# Redesigning a small helical binder against GroES

The target is the co-chaperonin GroES from Prochlorococcus marinus, the partner of the chaperonin GroEL; the chain used here may be only one domain of it. The binder is an 81-residue helical miniprotein. Every structure and every binding result below was computed, and nothing was measured in a lab.

Target sequence: MAAVSLTVSTVKPLGDRIFIKVSASEEKTAGGILLPDSAKEKPQVGEVAQVGPGKLNDDGSRQTPEVSIGDKVLYSKYAGTDIKLGGDEYVLLSEKDILAVVG

Starting binder sequence: SAEERLIRRFLREFYRFLKRQGLSREDIRAWLEEARERGEAVIRELKKFGLSLRRMRKSMKRLLRNEKRRVRRFVEEARNQ

The two are predicted to dock like this:
Amino acid sequence: MAAVSLTVSTVKPLGDRIFIKVSASEEKTAGGILLPDSAKEKPQVGEVAQVGPGKLNDDGSRQTPEVSIGDKVLYSKYAGTDIKLGGDEYVLLSEKDILAVVG
Amino acid sequence: SAEERLIRRFLREFYRFLKRQGLSREDIRAWLEEARERGEAVIRELKKFGLSLRRMRKSMKRLLRNEKRRVRRFVEEARNQ
């Protein structure tokens, strides 16, 4: 049996989580991967790669996410979890950590 | 300018929140300085993408919520040490 391959198309965020592809041109500083703390707290722009089903309410209904796959969004990198898949960098964060849809 | 008013309102609301948390005056100044920098960066990016003032105001409200969450986490951690 072949091993399960993890790609962006197979990632299914739970709840209100959003999977965002980080811009490659803004991942590194001149000295390498290490970023100063102020740079980590700057808002970043990325592209929505996957969208969860929405936050589950106490009554069983779901809050439909306000973003769609392909949207450009401004988000707070501080709030998310960094994930690397296939040489690309992504961040998994809650919809509420998305500050704006910009494109 | 309208953008300066957005930053001023954001910082005023955050200041009121910080006072309620019981932080020292020095800590409040530090939090406000960092929040100002993040707020200015958000507005700069939103202007680059041409968002309306109404949408910028909504984004600043979301930023304020995120800033409050950072403070609550800090206060909770200090209380647990």

The site on the target mixes characters. Strand residues V45, L74, L99 and V102 offer greasy surface, P43 sits in a loop between charged K40, E41 and K42, and E66, E95, K96 and D97 add more charge. The binder meets it with helix 2, the loop after it, and helix 3. At the start, binder V42, E45, L46, F49 and L51 cover the apolar patches, while R55, S59, R62, R69, R70 and R73 supply hydrogen bonds and salt bridges. Each design below is compared with the running best at that point.

1. What would you expect if F49L, L51Y and R70K were applied to the binder and then tested against the target?
Result: Expect weaker binding, likely by a plain margin, so the starting binder remains the running best. F49 on helix 2 rests against target V45 and V102, and L51 in the loop also meets V102. R70 on helix 3 pairs with E41, hydrogen-bonds to S76 and lies on Y78. The new contacts can't be read reliably. Lysine keeps R70's charge, so charge loss there cannot be the explanation; leucine does give up the aromatic ring at 49.

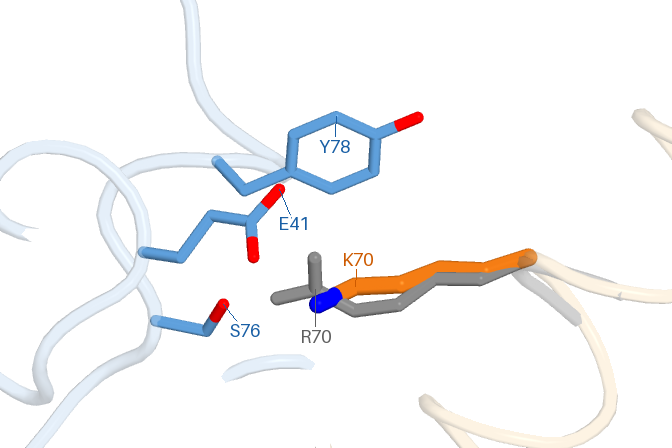
R70K on the binder, with the old side chain gray, the new one orange and target residues E41, S76 and Y78 blue, the variant laid onto the earlier design's pose. In every panel, a dashed line is a polar contact in that particular model; the discussion ignores those that don't recur across predictions.

2. Would the V42E, R62Y and R69H design be preferred over the running best for engaging the target?
Result: No, the reference is predicted to bind far better, and it stays in place. V42 on helix 2 touches target P43 and L74. On helix 3, R62 pairs with E66, hydrogen-bonds to the backbone of I98 and covers L99, while R69 pairs with D97. The model gives no trustworthy replacement contacts. A likely factor is charge: glutamate puts one against an apolar patch, and tyrosine removes one that faced E66.

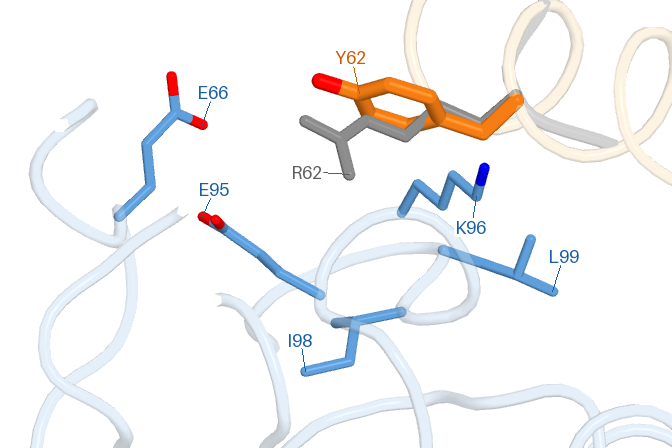
R62Y on the binder, laid onto the earlier design's pose, with target residues E66, E95, K96, I98 and L99.

3. Would you kindly tell me whether the R62L and R65K design is a gain or a loss for binding, in your view?
Result: Seemingly a loss, and a large one in the computation; nothing is carried forward. R62 again brings its salt bridge to target E66, its hydrogen bond to the I98 backbone and its cover over L99. R65, nearby on helix 3, only grazes K96. The variant's own contacts are uncertain, but leucine could at best keep the greasy part of R62's role, since it has neither charge nor hydrogen-bonding groups.

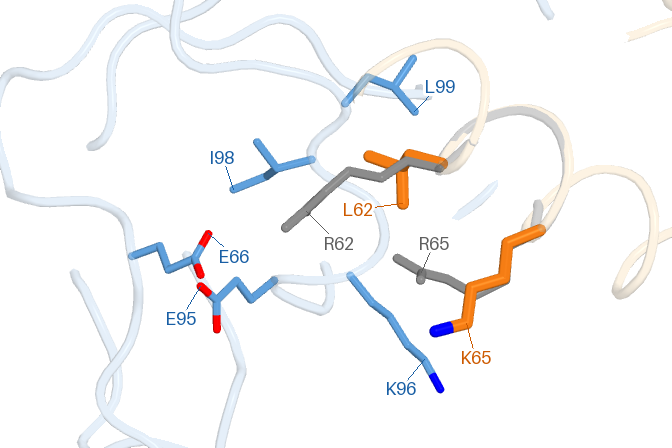
R62L and R65K on the binder, laid onto the earlier design's pose, with target residues E66, E95, K96, I98 and L99.

4. Determine whether the design with R38F, L46M and F49D retains, exceeds, or falls short of the binding of the running best.
Result: It is predicted to fall far short, and the starting binder still leads. All these residues are on helix 2. R38 merely brushes target E41, L46 sits on L74, and F49 covers V45 and V102. No dependable pose shows what replaces them. Aspartate at 49 would set a negative charge against two valines, a plausible cause, though the other substitutions can't be cleared.

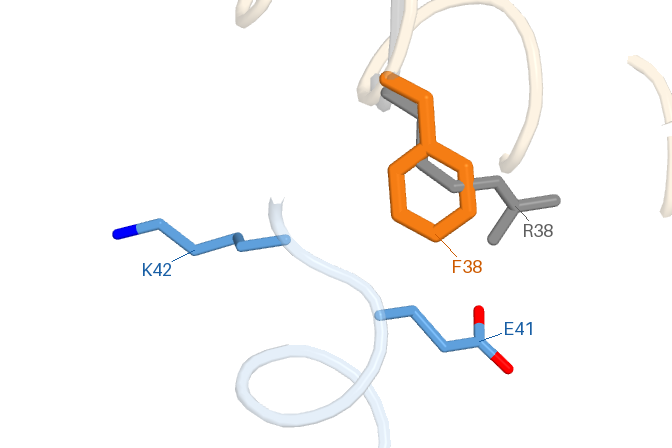
R38F on the binder, laid onto the earlier design's pose, with target residues E41 and K42.

5. Does binding survive R38F, E45I and F49Y intact?
Result: Yes, and it is predicted to improve plainly; all of these substitutions are carried forward. F38 now reaches across target E41, K42, P43, S76 and Y78, where arginine made little contact. I45 keeps E45's place on L74 and adds P43. Y49 holds the same V45 and V102 surface as phenylalanine. K58's salt bridge with E66 and R70's hydrogen bond to S76 disappear. The added apolar contact probably outweighs them, but R38F also appeared in the previous design, so its effect seems to depend on its companions.

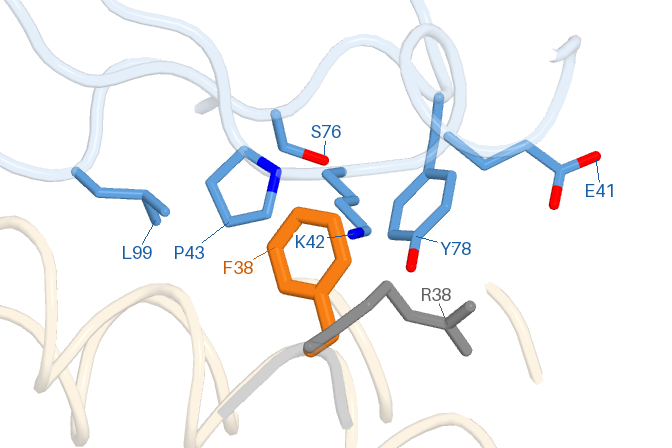
R38F on the binder, with target residues E41, K42, P43, S76, Y78 and L99.

6. What's the likely effect of A41L, E67Q and R70S?
Result: Likely a large loss in binding, so the running best is unchanged. L41 on helix 2 keeps A41's contact with target P43 and gains I33. On helix 3, position 67 has only a glancing contact before and after, while S70 gives up R70's hold on Y78. F38 also loses S76 and Y78, and V42 loses L74. Bulk at 41 may disturb its neighbors, though the short serine could contribute as well.

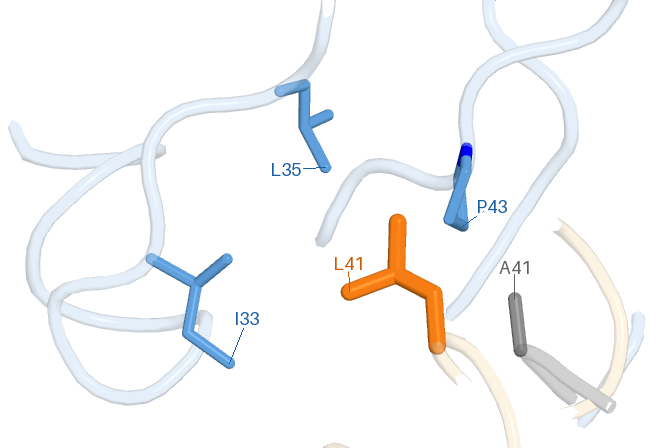
A41L on the binder, with target residues I33, L35 and P43.

7. What would you expect if A41D and S59A were applied to the binder and then tested against the target?
Result: Expect stronger binding, probably by a plain margin; both substitutions join the running best. D41 stays against target P43, as alanine did. On helix 3, A59 trades S59's hydrogen bond to the L99 backbone for apolar contact with L99 itself. Elsewhere, binder E37 gains a salt bridge with K40, while F38 loses Y78. That new charge pairing may explain part of the gain, but the two substitutions can't be separated.

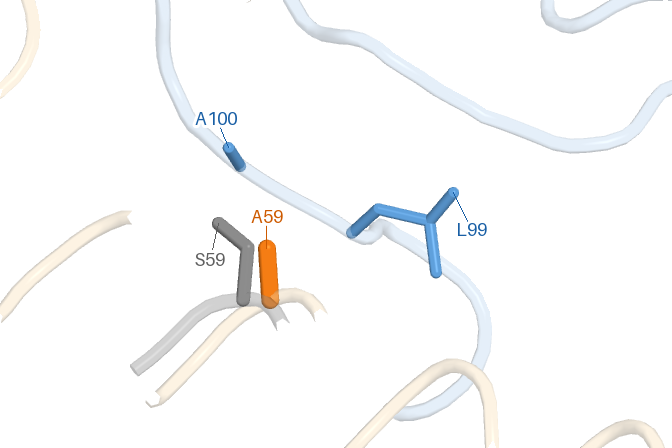
S59A on the binder, with target residues L99 and A100.

8. Would the R55Y and F74M design be preferred over the running best for engaging the target?
Result: No, the running best is predicted to bind plainly better and is kept. Both positions are on helix 3. Y55 preserves R55's hydrogen bond to the target's V101 backbone and even adds contact with A100. F74 only skims L35, and methionine finds nothing lasting. E67 gains a hydrogen bond to Y78, but E37 loses its contact and salt bridge with K40. That lost pairing is the clearest suspect, although it lies away from both substitutions.

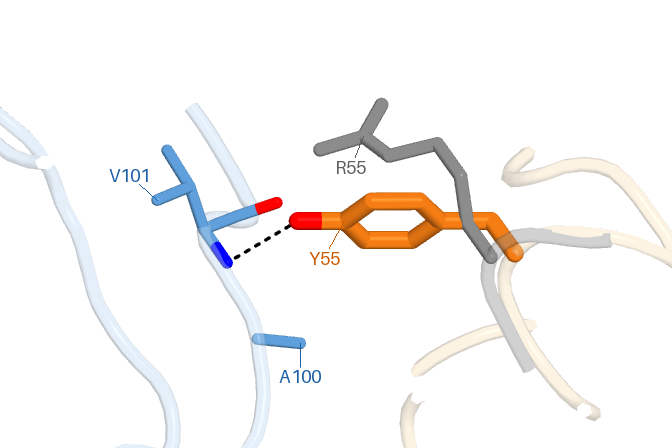
R55Y on the binder, with target residues A100 and V101.

9. Would you kindly tell me whether the F38L, L51P and R69W design is a gain or a loss for binding, in your view?
Result: Seemingly a large loss, as modelled, and the running best holds. F38 spans target E41, K42, P43 and S76, L51 meets V102, and R69 pairs with D97 despite sitting near like-charged K96. The replacement contacts are too uncertain to describe. Tryptophan cannot form R69's salt bridge, which may matter; proline, which restricts the backbone, is another candidate.

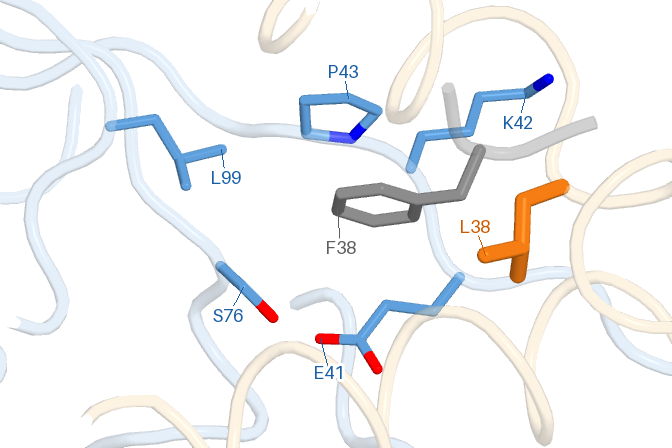
F38L on the binder, laid onto the earlier design's pose, with target residues E41, K42, P43, S76 and L99.

10. Determine whether the design with E34L and E37S retains, exceeds, or falls short of the binding of the running best.
Result: It is predicted to fall plainly short, so neither substitution is kept. Position 34 on helix 2 has no lasting target contact with either residue. E37 does: it rests on target K40 and forms a salt bridge with it, and S37 does neither. R65's hydrogen bond to the K96 backbone goes too. Losing the negative charge opposite K40 is a reasonable explanation.

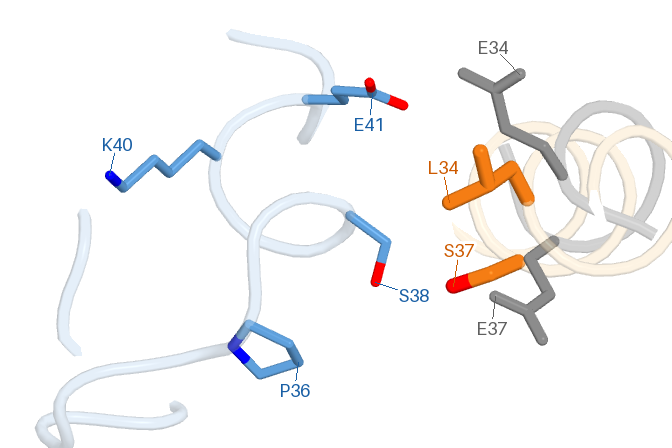
E34L and E37S on the binder, with target residues P36, S38, K40 and E41.

11. Does binding survive D41Y, L51W and R62M intact?
Result: No, it is predicted to weaken greatly, and the running best stands. D41 touches target P43 and L51 touches V102. R62 pairs with E66, hydrogen-bonds to the backbones of E95 and I98, and covers L99. What the new side chains do is unclear from the model. Methionine can't supply R62's charge, a likely part of the loss, while the large rings at 41 and 51 remain possible contributors.

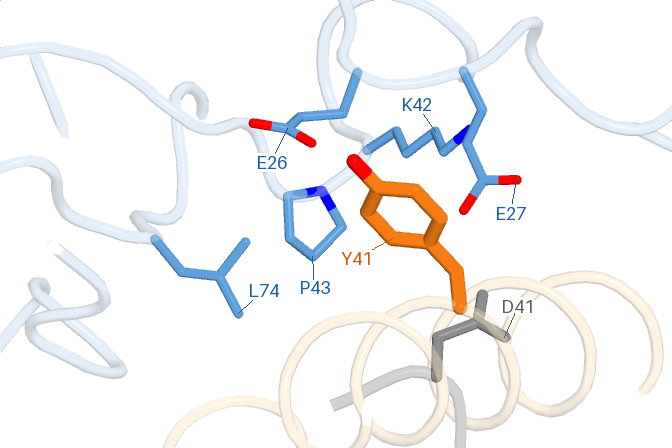
D41Y on the binder, laid onto the earlier design's pose, with target residues E26, E27, K42, P43 and L74.

12. What's the likely effect of D41I, L63M and F74L?
Result: Likely a large loss in binding, leaving the running best alone. I41 keeps target P43 and adds K42, so local contact actually grows. On helix 3, M63 grazes L99 just as L63 did, and L74 drops a faint touch on L35. Yet E37 loses K40 altogether, and I45 loses P43. An apolar residue in place of D41's charge may suit this lysine-flanked stretch less well.

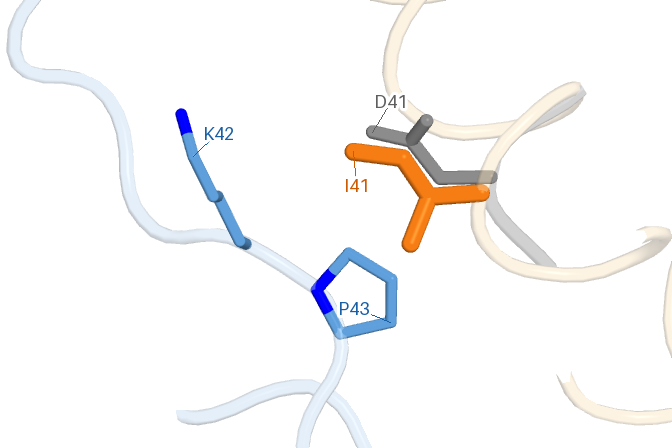
D41I on the binder, with target residues K42 and P43.

13. What would you expect if R69K and R70Q were applied to the binder and then tested against the target?
Result: Expect weaker binding, likely by a plain margin; the running best is retained. K69 keeps the positive charge but loses the salt bridge with target D97 and settles on nothing. Q70 still lies on Y78, as R70 did. K48 gains a salt bridge with E26, while E37 loses the one with K40. The shortfall probably reflects those lost charge pairs, so like charge alone is not enough at 69.

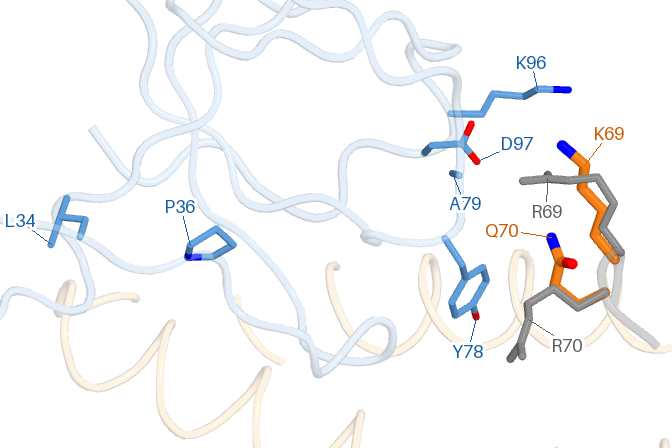
R69K and R70Q on the binder, with target residues L34, P36, Y78, A79, K96 and D97.

14. Would the L51F and R55H design be preferred over the running best for engaging the target?
Result: No, the reference is predicted to bind far better and remains in place. L51 lies against target V102, and R55 hydrogen-bonds to the backbone of V101. The modelled pose is too unsure to show what phenylalanine and histidine do instead. Phenylalanine is as greasy as leucine, so its size is a likelier problem than its polarity, but histidine could equally be responsible.

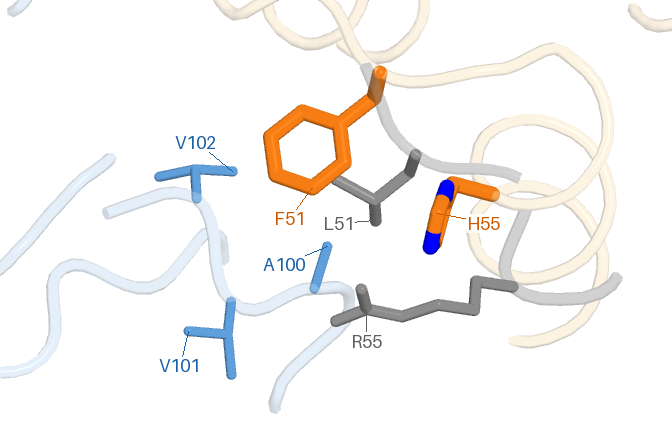
L51F and R55H on the binder, laid onto the earlier design's pose, with target residues A100, V101 and V102.

15. Would you kindly tell me whether the E34L, F38V and E77Y design is a gain or a loss for binding, in your view?
Result: Seemingly a loss, plain in the computation, and nothing is carried forward. L34 gains target A39, and Y77 on helix 3 contacts nothing, like E77. V38 shrinks F38's broad contact to a light touch on P43. E37 loses K40 and I45 loses P43, although N66 gains hydrogen bonds to S76 and, through its own backbone, to Y78. Valine is probably too small to cover what the aromatic ring covered.

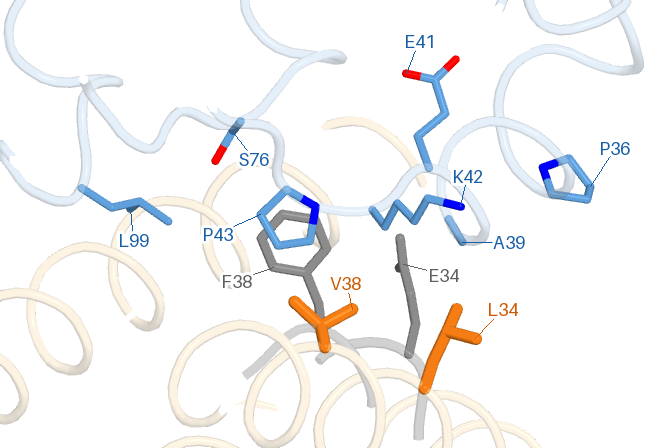
F38V and E34L on the binder, with target residues P36, A39, E41, K42, P43, S76 and L99.

16. Determine whether the design with R62N and F74L retains, exceeds, or falls short of the binding of the running best.
Result: It is predicted to fall plainly short, and the running best continues. N62 still covers target L99 and hydrogen-bonds to its backbone, but R62's salt bridge with E66 and its hydrogen bonds to the E95 and I98 backbones are gone. L74 loses a faint touch on L35, while L63 gains L99. Asparagine is polar but shorter and uncharged, which likely explains some of the loss.

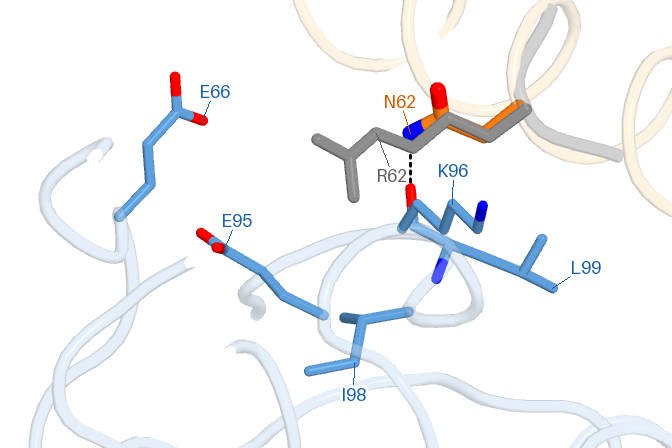
R62N on the binder, with target residues E66, E95, K96, I98 and L99.

17. Does binding survive V42A, K58R and N66V intact?
Result: Yes, and it is predicted to improve plainly; all of these substitutions are carried forward. A42 keeps target P43 but gives up L74. R58 on helix 3 loses K58's salt bridge with E66. V66 replaces light touches on K96, D97 and L99 with firmer contact on A79 and D97. Apolar contact with A79 may help, but the contacts don't fully explain a gain that comes with clear losses.

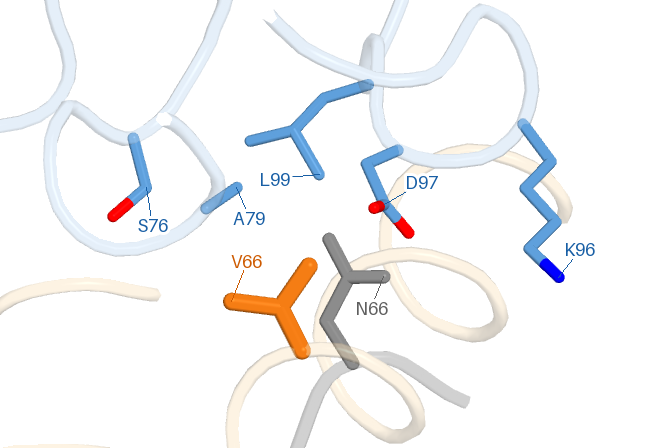
N66V on the binder, with target residues S76, A79, K96, D97 and L99.

18. What's the likely effect of A42S, Y49T and R62Q?
Result: Likely a large loss in binding, so none of these is kept. S42 only grazes target P43, L74 and L99, where A42 sat firmly on P43. T49 still meets V102, but without an aromatic ring. Q62 stays on L99 and hydrogen-bonds to the K96 backbone, losing R62's bonds to the E95 and I98 backbones and its contact with K96. The missing charge at 62 is one probable cause among several.

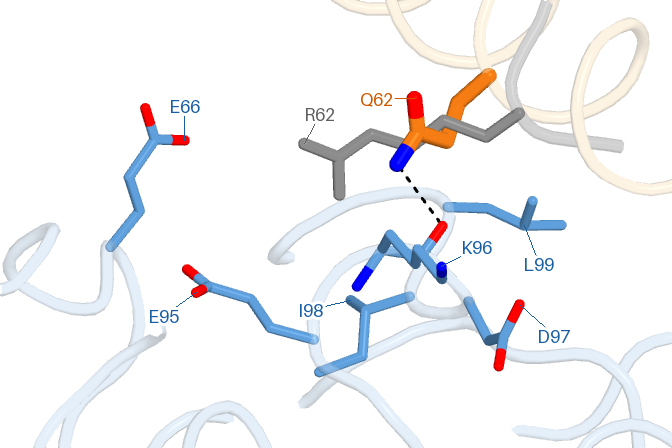
R62Q on the binder, with target residues E66, E95, K96, D97, I98 and L99.

The overall best is therefore the design with V42A, K58R and N66V added to R38F, E45I, F49Y, A41D and S59A. It is predicted to bind far better than the starting binder.

Final binder sequence: SAEERLIRRFLREFYRFLKRQGLSREDIRAWLEEAREFGEDAIRILKKYGLSLRRMRRAMKRLLRVEKRRVRRFVEEARNQ

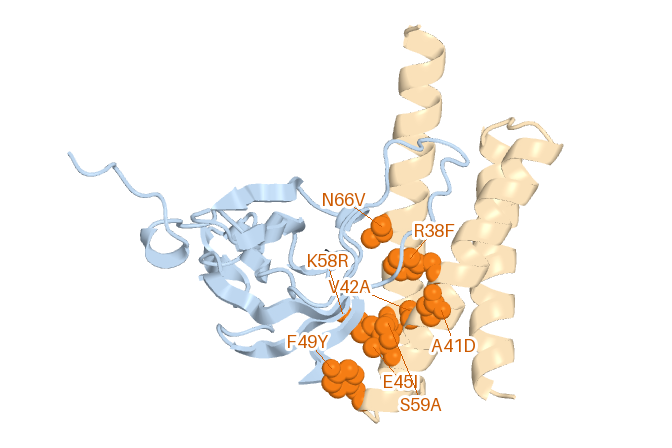
The whole final complex, with the target pale blue, the binder pale orange, and the side chains that differ from the start shown as orange spheres.

## What this target wants from a binder

The predictions favor an apolar helix 2 face with a negative edge. Position 38 wants phenylalanine over target E41, K42 and P43; leucine and valine both came in weaker designs. Isoleucine at 45 and leucine at 46 suit L74, and tyrosine at 49 suits V102. Alanine at 42 fits P43, where glutamate and serine fared badly in company. Keep aspartate at 41 and glutamate at 37, near the target's lysines. In the loop, keep leucine at 51: every replacement, whether aromatic or proline, arrived in a weaker design.

Helix 3 wants arginines at 62, 65, 69 and 70, which reach the E95 to I98 stretch and Y78. At 62, apolar, aromatic and uncharged polar replacements all came with losses; at 69 and 70, so did lysine. Small or branched apolar residues suit 59 and 66, beside L99 and A79.

Avoid charge against the valines, bulk at 41, and trading these arginines away. No substitution was tested alone, so these are leanings, not proofs.